Scientist: The target is a DUF642 domain-containing protein from Verrucomicrobiae, possibly just one domain of it: MKLLSLILSLGAVGLASSARAANIIDSIYGVGAGSFELPGHGAAQYETLASGDTDISGWIVDPTTIDWVKDSVWNASDGSYSIDLNGSPSGIGGIHTVIPTTAGTTYRVTFDIAAFNAPGSATDPKTMDVNAGGTSTSFSLAASHSYSVPFSLPLVVTWHSHFVEFTATGSSATIGFLSTVPGDGSAMLLDNVSVEAVPETSGALLAALGLLVPLMVRRRSV

The starting minibinder is: SDDDDGGVTEDDLIEMAETAIEHMEVIFFLNGGNEEAFDEVLEEFLEGFDDIMDDDDLSNSEKKDALEDLIEDSDLKLIDKMEIINNQ

Predicted structure:
């Protein structure tokens, strides 16, 4: 009787706990950190950031460079800033952050990417690697538009949402993005990065109920 | 100025030139950022712009047409220089 009541209570709690957590990046580094908004920069169009740079709150720039670009150049998917992972002078670039994790917990990394061909030359499709907790996943995106002269600013780019999941093995994880397009003037854009814990599903609760019911039927006096 | 034929003012022409420089900066940074190539094309553009603005035989509407041609030629020169560099 008491054990069956406890199982039913766990079932109700399990169903109620399916809500998603808030963006961990913003929780640690400030609102807007995941979308590259903090603190912003004073340049009219973009800032080029070199490897090891930490001007973007919560982020560390990886080899070789990236561009931190205002919405005066192209629309952001969130806020007023986005990242061009193909930095200046022409290079394959990257950026990463480090977040606290709980070992055994599954996390979802959500991000937006866009690709276009600038006037001049470009390699298509654009490619990028996402590192999440030591697992690397490759993405490929065809340019949604090719610009030629004459053109107008801001450029209008098409953003696509993607995600990866990983199960943490420790108390922290690295979340990194690296352009893998060979060095040229190609645009591989990044914005709107979020990391959230994935709640346990009711399927795991149903499996737990299946194990406990046989124990309740076979009550033991020892 | 009485030279704003067809509603075009000198301020309009200056704004067009500033916008053209912004566009050249986008071509520059998206194509790998060769600073010497950009500075060369920009200097030639500014010289051409000064020549257009100083031409008393042109109305503002005629200056606009000349400036549109200069802008296109400058963008194409910059693209050509960047393609050579990127293909090396």
């Amino acid at each position: 009787m008491k054990l069956l009541s406890l199982i039913l209570s766990l079932g109700a709690v399990g169903l109620a706990s399916s809500a998603r957590a808030a963006n961990i990046i913003d929780s640690i580094y400030g609102v807007g950190a995941g979308s590259f908004e903090l603190p912003g920069h004073g340049a009219a169009q973009y800032e080029t950031l070199a490897s090891g740079d930490t001007d973007i709150s919560g982020w560390i720039v990886d080899p070789t460079t990236i561009d931190w670009v205002k919405d005066s150049v192209w629309n952001a998917s969130d806020g007023s800033y986005s990242i061009d992972l193909n930095g200046s002078p022409s290079g394959i670039g990257g950026i990463h952050t480090v977040i606290p994790t709980t070992a055994g917990t599954t996390y979802r990394v959500t991000f937006d990417i866009a690709a276009f061909n600038a006037p001049g030359s470009a390699t298509d499709p654009k490619t990028m690697d996402v590192n999440a907790g030591g697992t690397s996943t490759s993405f490929s995106l065809a340019a949604s538009h090719s610009y030629s002269v004459p053109f107008s600013l801001p450029l209008v780019v098409t953003w696509h949402s993607h995600f990866v999941e990983f199960t943490a093995t420790g108390s922290s994880a690295t979340i990194g993005f690296l352009s893998t397009v060979p060095g040229d003037g190609s645009a591989m854009l990044l914005d709107n990065v979020s990391v959230e814990a994935v709640p346990e599903t009711s399927g795991a609760l149903l499996a737990a109920l299946g194990l406990l019911v046989p124990l309740m039927v076979r009550r033991r006096s020892v | 100025s009485d030279d704003d034929d067809g509603g075009v003012t000198e301020d309009d022409l200056i704004e067009m030139a500033e916008t053209a420089i912004e566009h050249m900066e986008v071509i520059f940074f998206l194509n790998g950022g060769n600073e010497e190539a950009f500075d060369e094309v920009l200097e030639e553009f500014l010289e051409g712009f000064d020549d257009i603005m100083d031409d008393d035989d042109l109305s503002n509407s005629e200056k606009k047409d000349a400036l549109e041609d200069l802008i296109e030629d400058s963008d194409l020169k910059l693209i050509d220089k960047m393609e050579i560099i990127n293909n090396q």

Colleague: Every structure and binding verdict here comes from prediction, not measurement.

Scientist: Might a candidate with N31T and G32H be expected to bind more poorly than the starting design?

Colleague: Yes, poorer binding is expected. The binder's Asn31 hydrogen-bonds to the backbone of target Pro119, and its Gly32 makes a backbone hydrogen bond with target Ser90. Shorter threonine may not reach Pro119, but the candidate has no reliable pose and either mutation could be responsible.

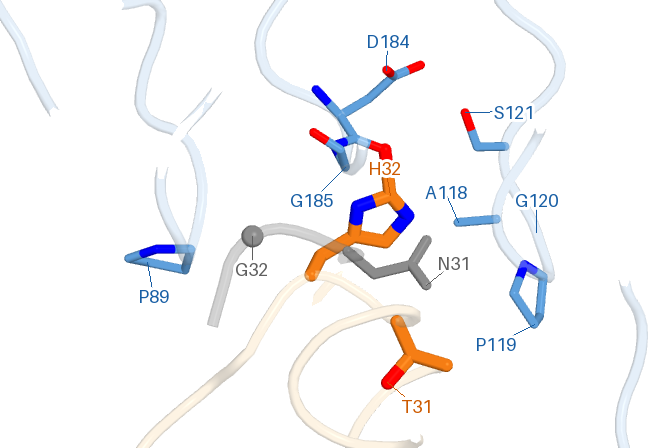
G32H and N31T near target Pro89, Pro119 and Gly185, with old side chains gray, new ones orange and target residues blue. These views use one predicted model apiece and draw its polar contacts as dashes; the text counts only contacts that most of the models share.

Scientist: Does predicted binding survive N31F and N86V intact?

Colleague: No, it weakens. Phenylalanine cannot make Asn31's side-chain hydrogen bond, and binder Asn86 has no stable contact to lose. That suggests position 31, though no dependable pose confirms it.

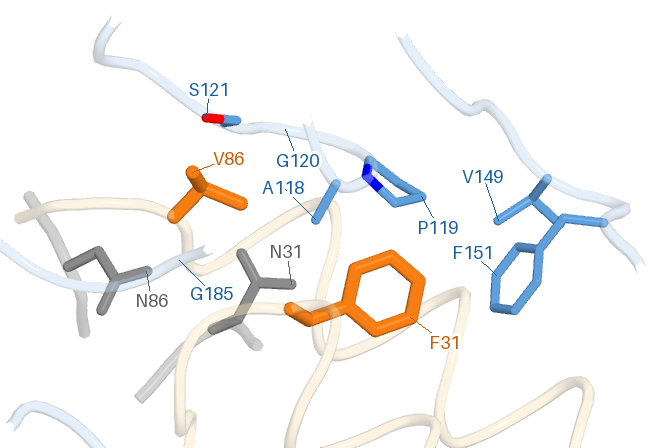
N31F and N86V near target Pro119, Gly120 and Phe151.

Scientist: Is E72Y a neutral change for predicted binding?

Colleague: No, it's severely detrimental. Glu72, in the binder's third helix, has no lasting target contact, and the tyrosine version docks uncertainly. The contacts don't explain the drop.

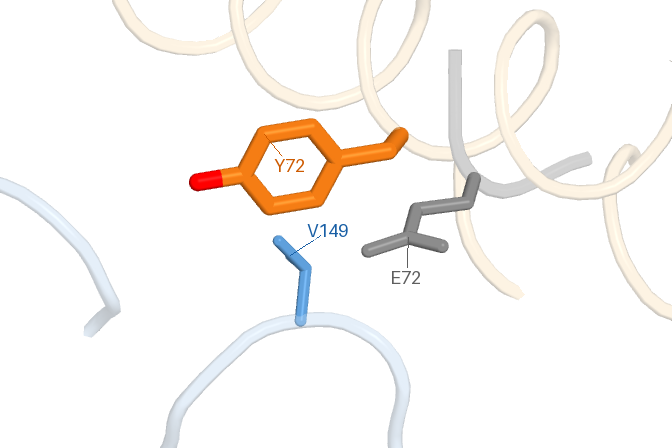
E72Y beside target Val149.

Scientist: Is H23N together with E72Y a predicted improvement over the starting design?

Colleague: Yes, an improvement, and it becomes the baseline. In the first helix, Asn23 keeps His23's hydrogen bond to the backbone of target Phe151 and its contact with that residue, while releasing Ser152 and Leu153. Tyr72 now lies against target Val149 and Pro150, a nonpolar surface suited to a ring. Since E72Y alone does badly, the smaller residue at 23 may let the tyrosine settle.

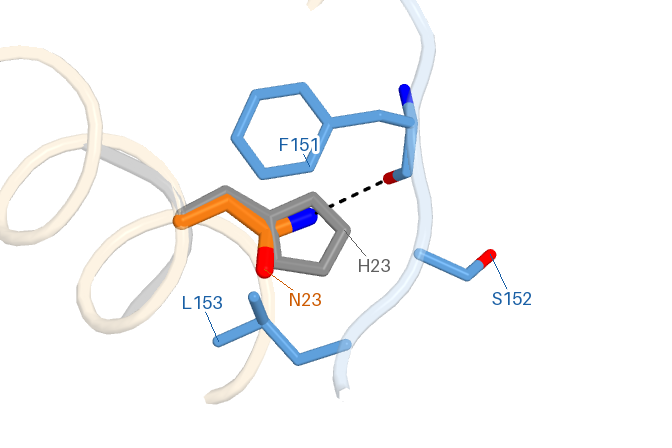
H23N beside target Phe151, Ser152 and Leu153.

Scientist: Do E25H and L30F weaken predicted binding?

Colleague: Yes, sharply, leaving no trustworthy pose. Binder Glu25 only grazes target Gln45, while Leu30 nestles against target Trp74, Phe116 and Ala118. Phenylalanine might be too bulky there, but the two effects can't be separated.

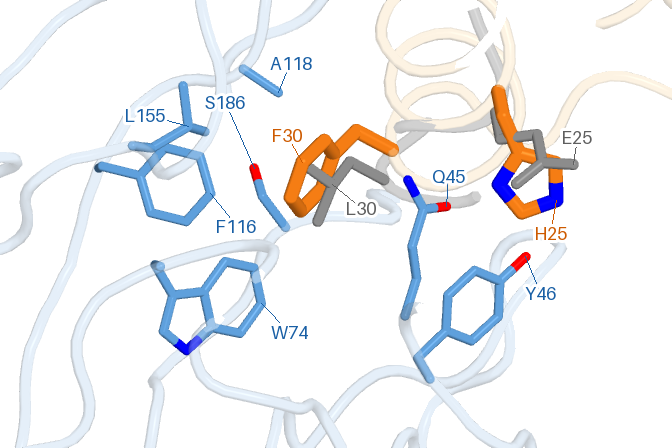
L30F and E25H near target Gln45, Trp74, Phe116 and Ala118.

Scientist: Would I27N, F29T and L76I be a predicted gain or loss?

Colleague: A large loss, with no settled pose. Binder Ile27 contacts target Pro119 and Phe151, Phe29 covers a patch including target Tyr46, Val73 and Trp74, and Leu76 meets target Val149. Polar replacements at 27 and 29 probably sacrifice much of that hydrophobic packing.

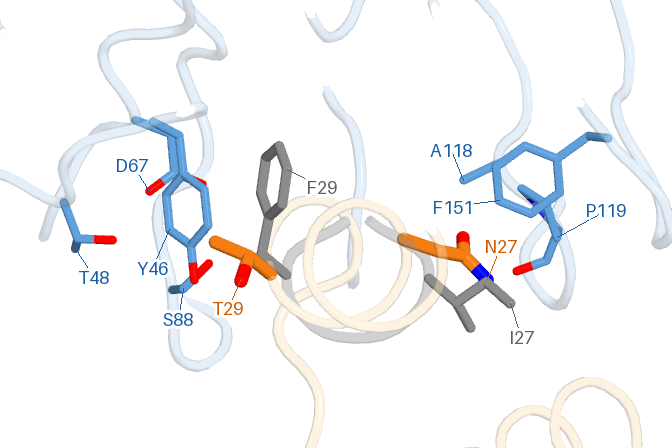
F29T and I27N overlaid on the baseline pose, near target Tyr46, Pro119 and Phe151.

Scientist: Might E22I with I27T be expected to bind more poorly?

Colleague: Yes, much poorer binding is expected, and placement is uncertain. Binder Glu22 just brushes target Gln45 and Leu153. Threonine keeps Ile27's branching but offers target Phe151 less nonpolar surface, a plausible cause, though not an isolated one.

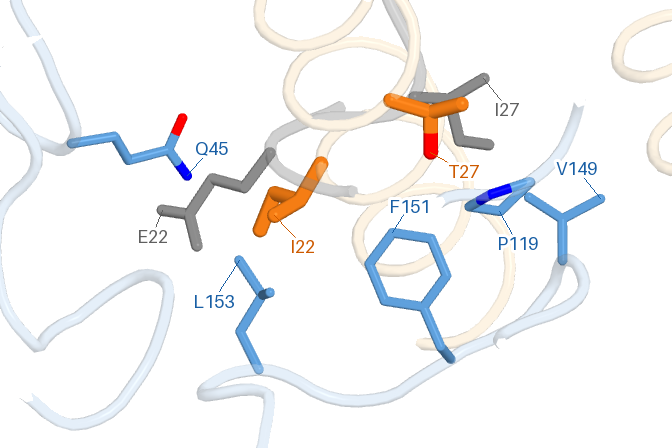
I27T and E22I near target Gln45, Phe151 and Leu153.

Scientist: Does modelled binding come through I27E and F28L intact?

Colleague: No, it weakens greatly, and no clear pose emerges. Binder Phe28 hardly meets target Tyr46, so I suspect Glu27 more: it would put a charge against the target's nonpolar Pro119 and Phe151.

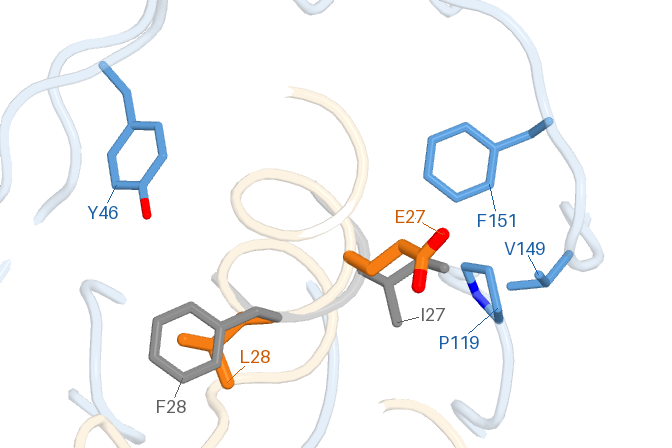
I27E and F28L near target Tyr46, Pro119 and Phe151.

Scientist: Is E25V neutral in the predictions?

Colleague: No, it's highly detrimental, with no reliable docking. Glu25's faint contact with target Gln45 doesn't account for that. Valine suits helices less well, which might matter.

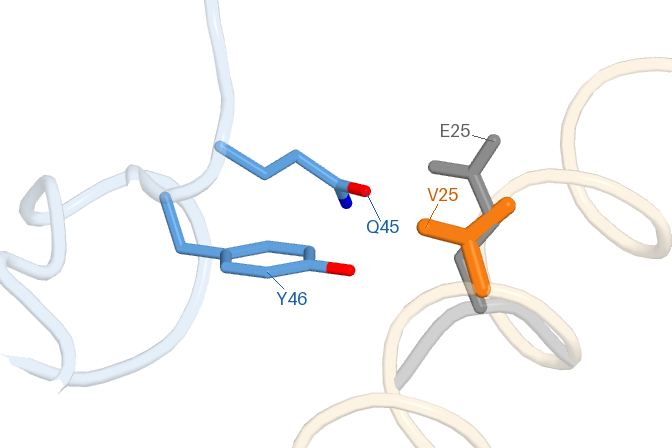
E25V overlaid on the baseline pose, near target Gln45 and Tyr46.

Scientist: Are E22H and V26Y an expected improvement on the baseline?

Colleague: No, a big step backward, without a convincing pose. Binder Glu22 is peripheral, but Val26 fits among target Val73, Phe151 and Leu153, where tyrosine may simply lack room.

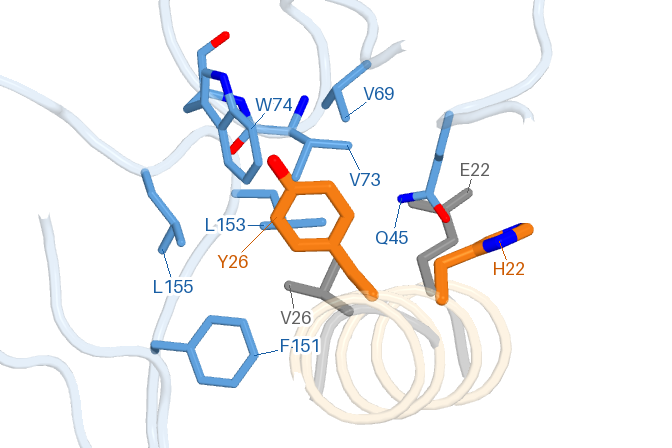
V26Y and E22H overlaid on the baseline pose, near target Gln45, Val73, Phe151 and Leu153.

Scientist: Does G32Y weaken predicted binding?

Colleague: No, it strengthens it, giving a new baseline. This loop position trades its backbone hydrogen bond to target Ser90 for a light touch on Pro89, and the binder shifts. Its Asn23, Met24 and Ile27 gain packing on target Leu153, Phe151 and Tyr147, respectively. Asn23 and Val26 lose packing on Phe151, and Phe29 leaves target Tyr46. The benefit seems to lie in the repositioning.

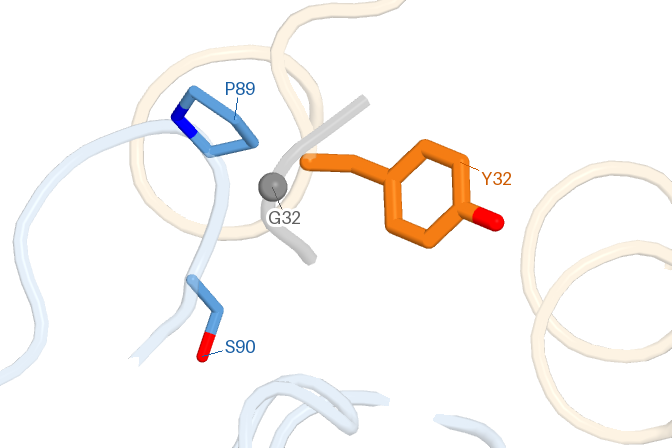
G32Y beside target Pro89 and Ser90.

Scientist: Would F29Y and L76Q be a gain or a loss in the model?

Colleague: Neither one, so the baseline stays. Tyr29 keeps the hydrogen bond to target Ser88, which uses the binder's backbone and needs no particular side chain. Gln76 loosens Leu76's contact with target Val149 at little apparent cost.

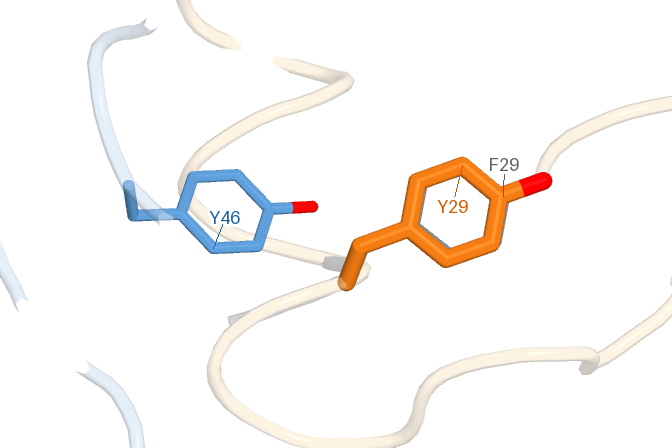
F29Y beside target Tyr46.

Scientist: Might E15A, Y32G and N87G together be expected to bind more poorly?

Colleague: No; they should bind better, and all carry forward. Binder position 15 makes no steady contact either way. The restored Gly32 skims target Ser90 and Gly185 instead of Pro89, and Gly87 newly grazes target Gly120. Such faint contacts don't explain the gain, but Tyr32 is evidently dispensable here.

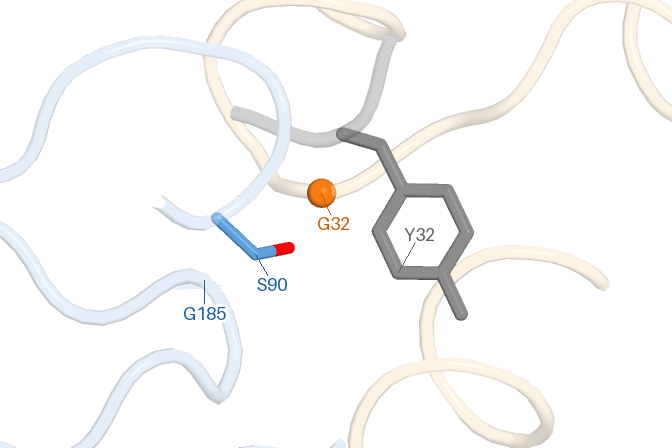
Y32G beside target Ser90 and Gly185.

Scientist: Does predicted binding survive I27T, L30G and L78I?

Colleague: No, it falls steeply, and the pose becomes unreliable. Binder Ile27 now rests on target Tyr147, Phe151 and Leu153, Leu30 on Tyr46, Asp67 and Trp74, and Leu78 on Phe151. The mutations shrink, remove and reshape those side chains, respectively, and glycine may also loosen the helix.

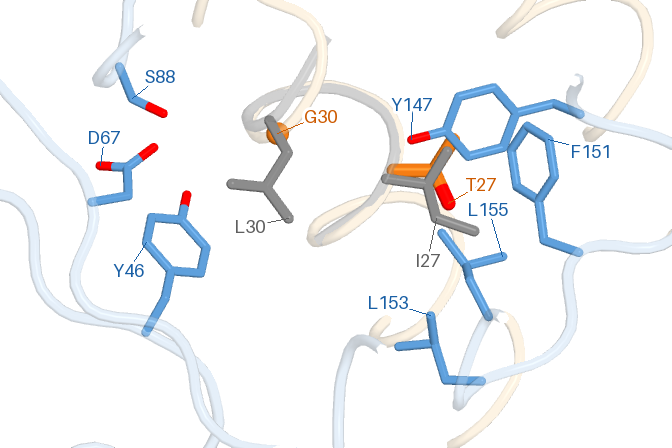
I27T and L30G overlaid on the baseline pose, near target Tyr46, Tyr147 and Phe151.

Scientist: Are E22H and N31M neutral for expected binding?

Colleague: No, they're beneficial, and both join the baseline. His22 keeps Glu22's hydrogen bond to target Gln45 and adds packing against it. Met31 gives up Asn31's hydrogen bond to target Tyr147 but still contacts it and Ala118, and reaches Phe116 too. A flexible nonpolar chain plausibly suits that aromatic patch. Binder Ile79 gains packing on Tyr147, while Met24, Ile27 and Asp75 each lose some. Neither mutation can take sole credit.

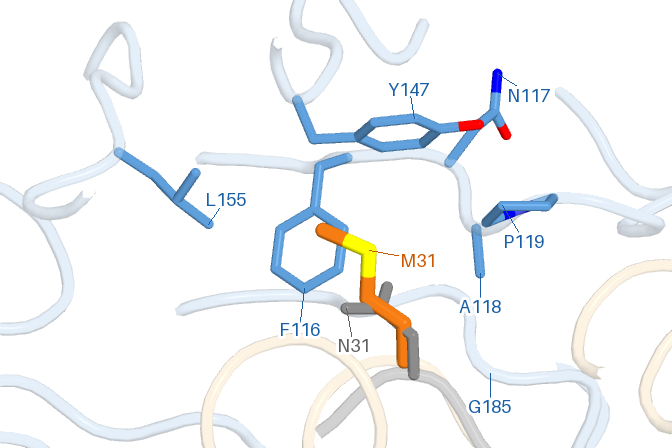
N31M near target Phe116, Ala118 and Tyr147.

Scientist: Is M24L with D75N a predicted improvement?

Colleague: No, it's a major step backward, with no dependable pose. Binder Met24 scarcely reaches target Phe151, whereas Asp75 lies against it and hydrogen-bonds to its backbone. Neutral asparagine may be a weaker acceptor there, though M24L could contribute.

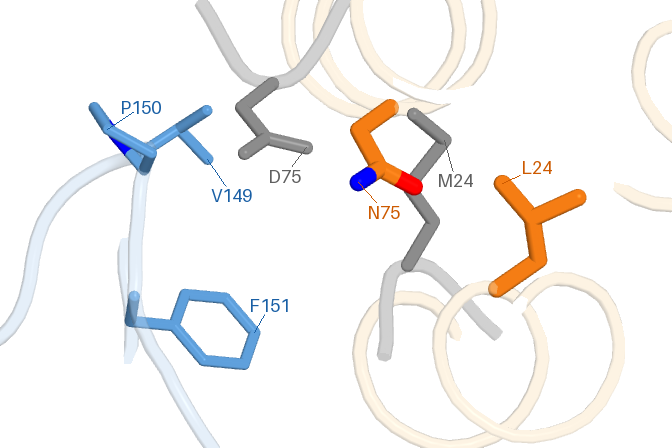
D75N and M24L near target Val149, Pro150 and Phe151.

Scientist: Do H22E, V26I and M31N weaken modelled binding?

Colleague: Yes, they do. Glu22 keeps the hydrogen bond to target Gln45 but loses the packing, and Asn31 regains its bond to target Tyr147 but leaves Phe116. Ile26 meets target Gln45, Val73 and Leu153 just as valine does. Other contacts rearrange too, but the result fits the idea that packing at 22 and 31 helps.

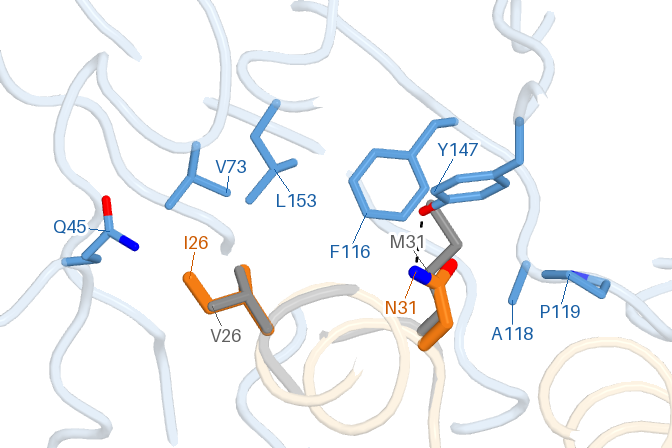
M31N and V26I near target Val73, Phe116, Tyr147 and Leu153.

Scientist: Would L78E be a predicted gain or loss?

Colleague: A heavy loss. Leu78 presses against target Phe151, while glutamate finds no steady partner, probably because its charge suits that ring poorly. The binder shifts and picks up other contacts, but His22, Val26 and Met31 lose packing on target Gln45, Leu153 and Tyr147, respectively.

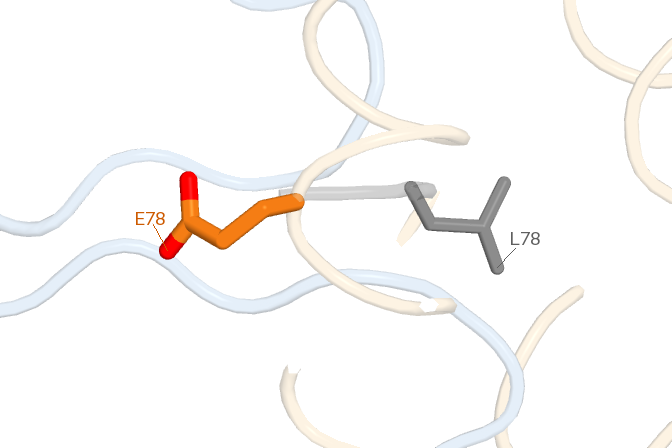
L78E, with the earlier binder overlaid on the new pose and no target residue near enough to draw.

Scientist: Which design comes out best overall?

Colleague: The one carrying E15A, E22H, H23N, N31M, E72Y and N87G, with a confidently modelled interface and far better predicted binding than the start: SDDDDGGVTEDDLIAMAETAIHNMEVIFFLMGGNEEAFDEVLEEFLEGFDDIMDDDDLSNSEKKDALEDLIYDSDLKLIDKMEIINGQ

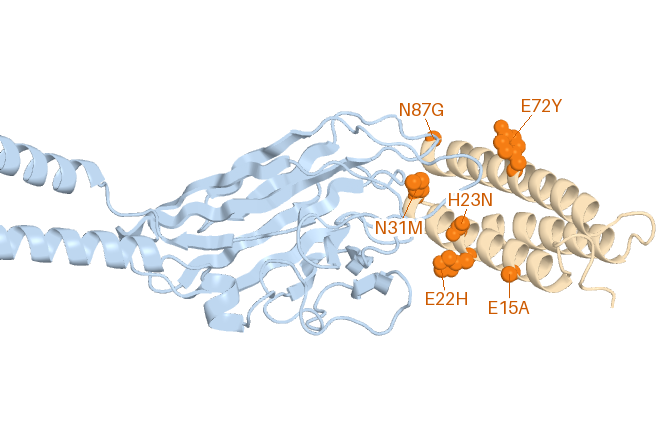
The final complex, with the target pale blue, the binder pale orange and side chains that differ from the start as orange spheres.

Scientist: So what does this target want from a binder?

Colleague: The predictions favor surrounding target Phe151 with nonpolar side chains, the binder's Ile27, Leu78 and Ile79, while Asn23 and Asp75 hydrogen-bond to its backbone. They also favor compact Val26 against target Val73 and Leu153, Leu30 against Tyr46 and Trp74, and Met31 against Phe116 and Tyr147. At the edges, His22 suits target Gln45, and Tyr72 suits Val149 when paired with Asn23.

Avoid charge at binder position 78 and valine at 25. Polar residues at 27, aromatics at 26 or 30, glycine at 30 and asparagine at 75 also look risky, though each appears only alongside other mutations.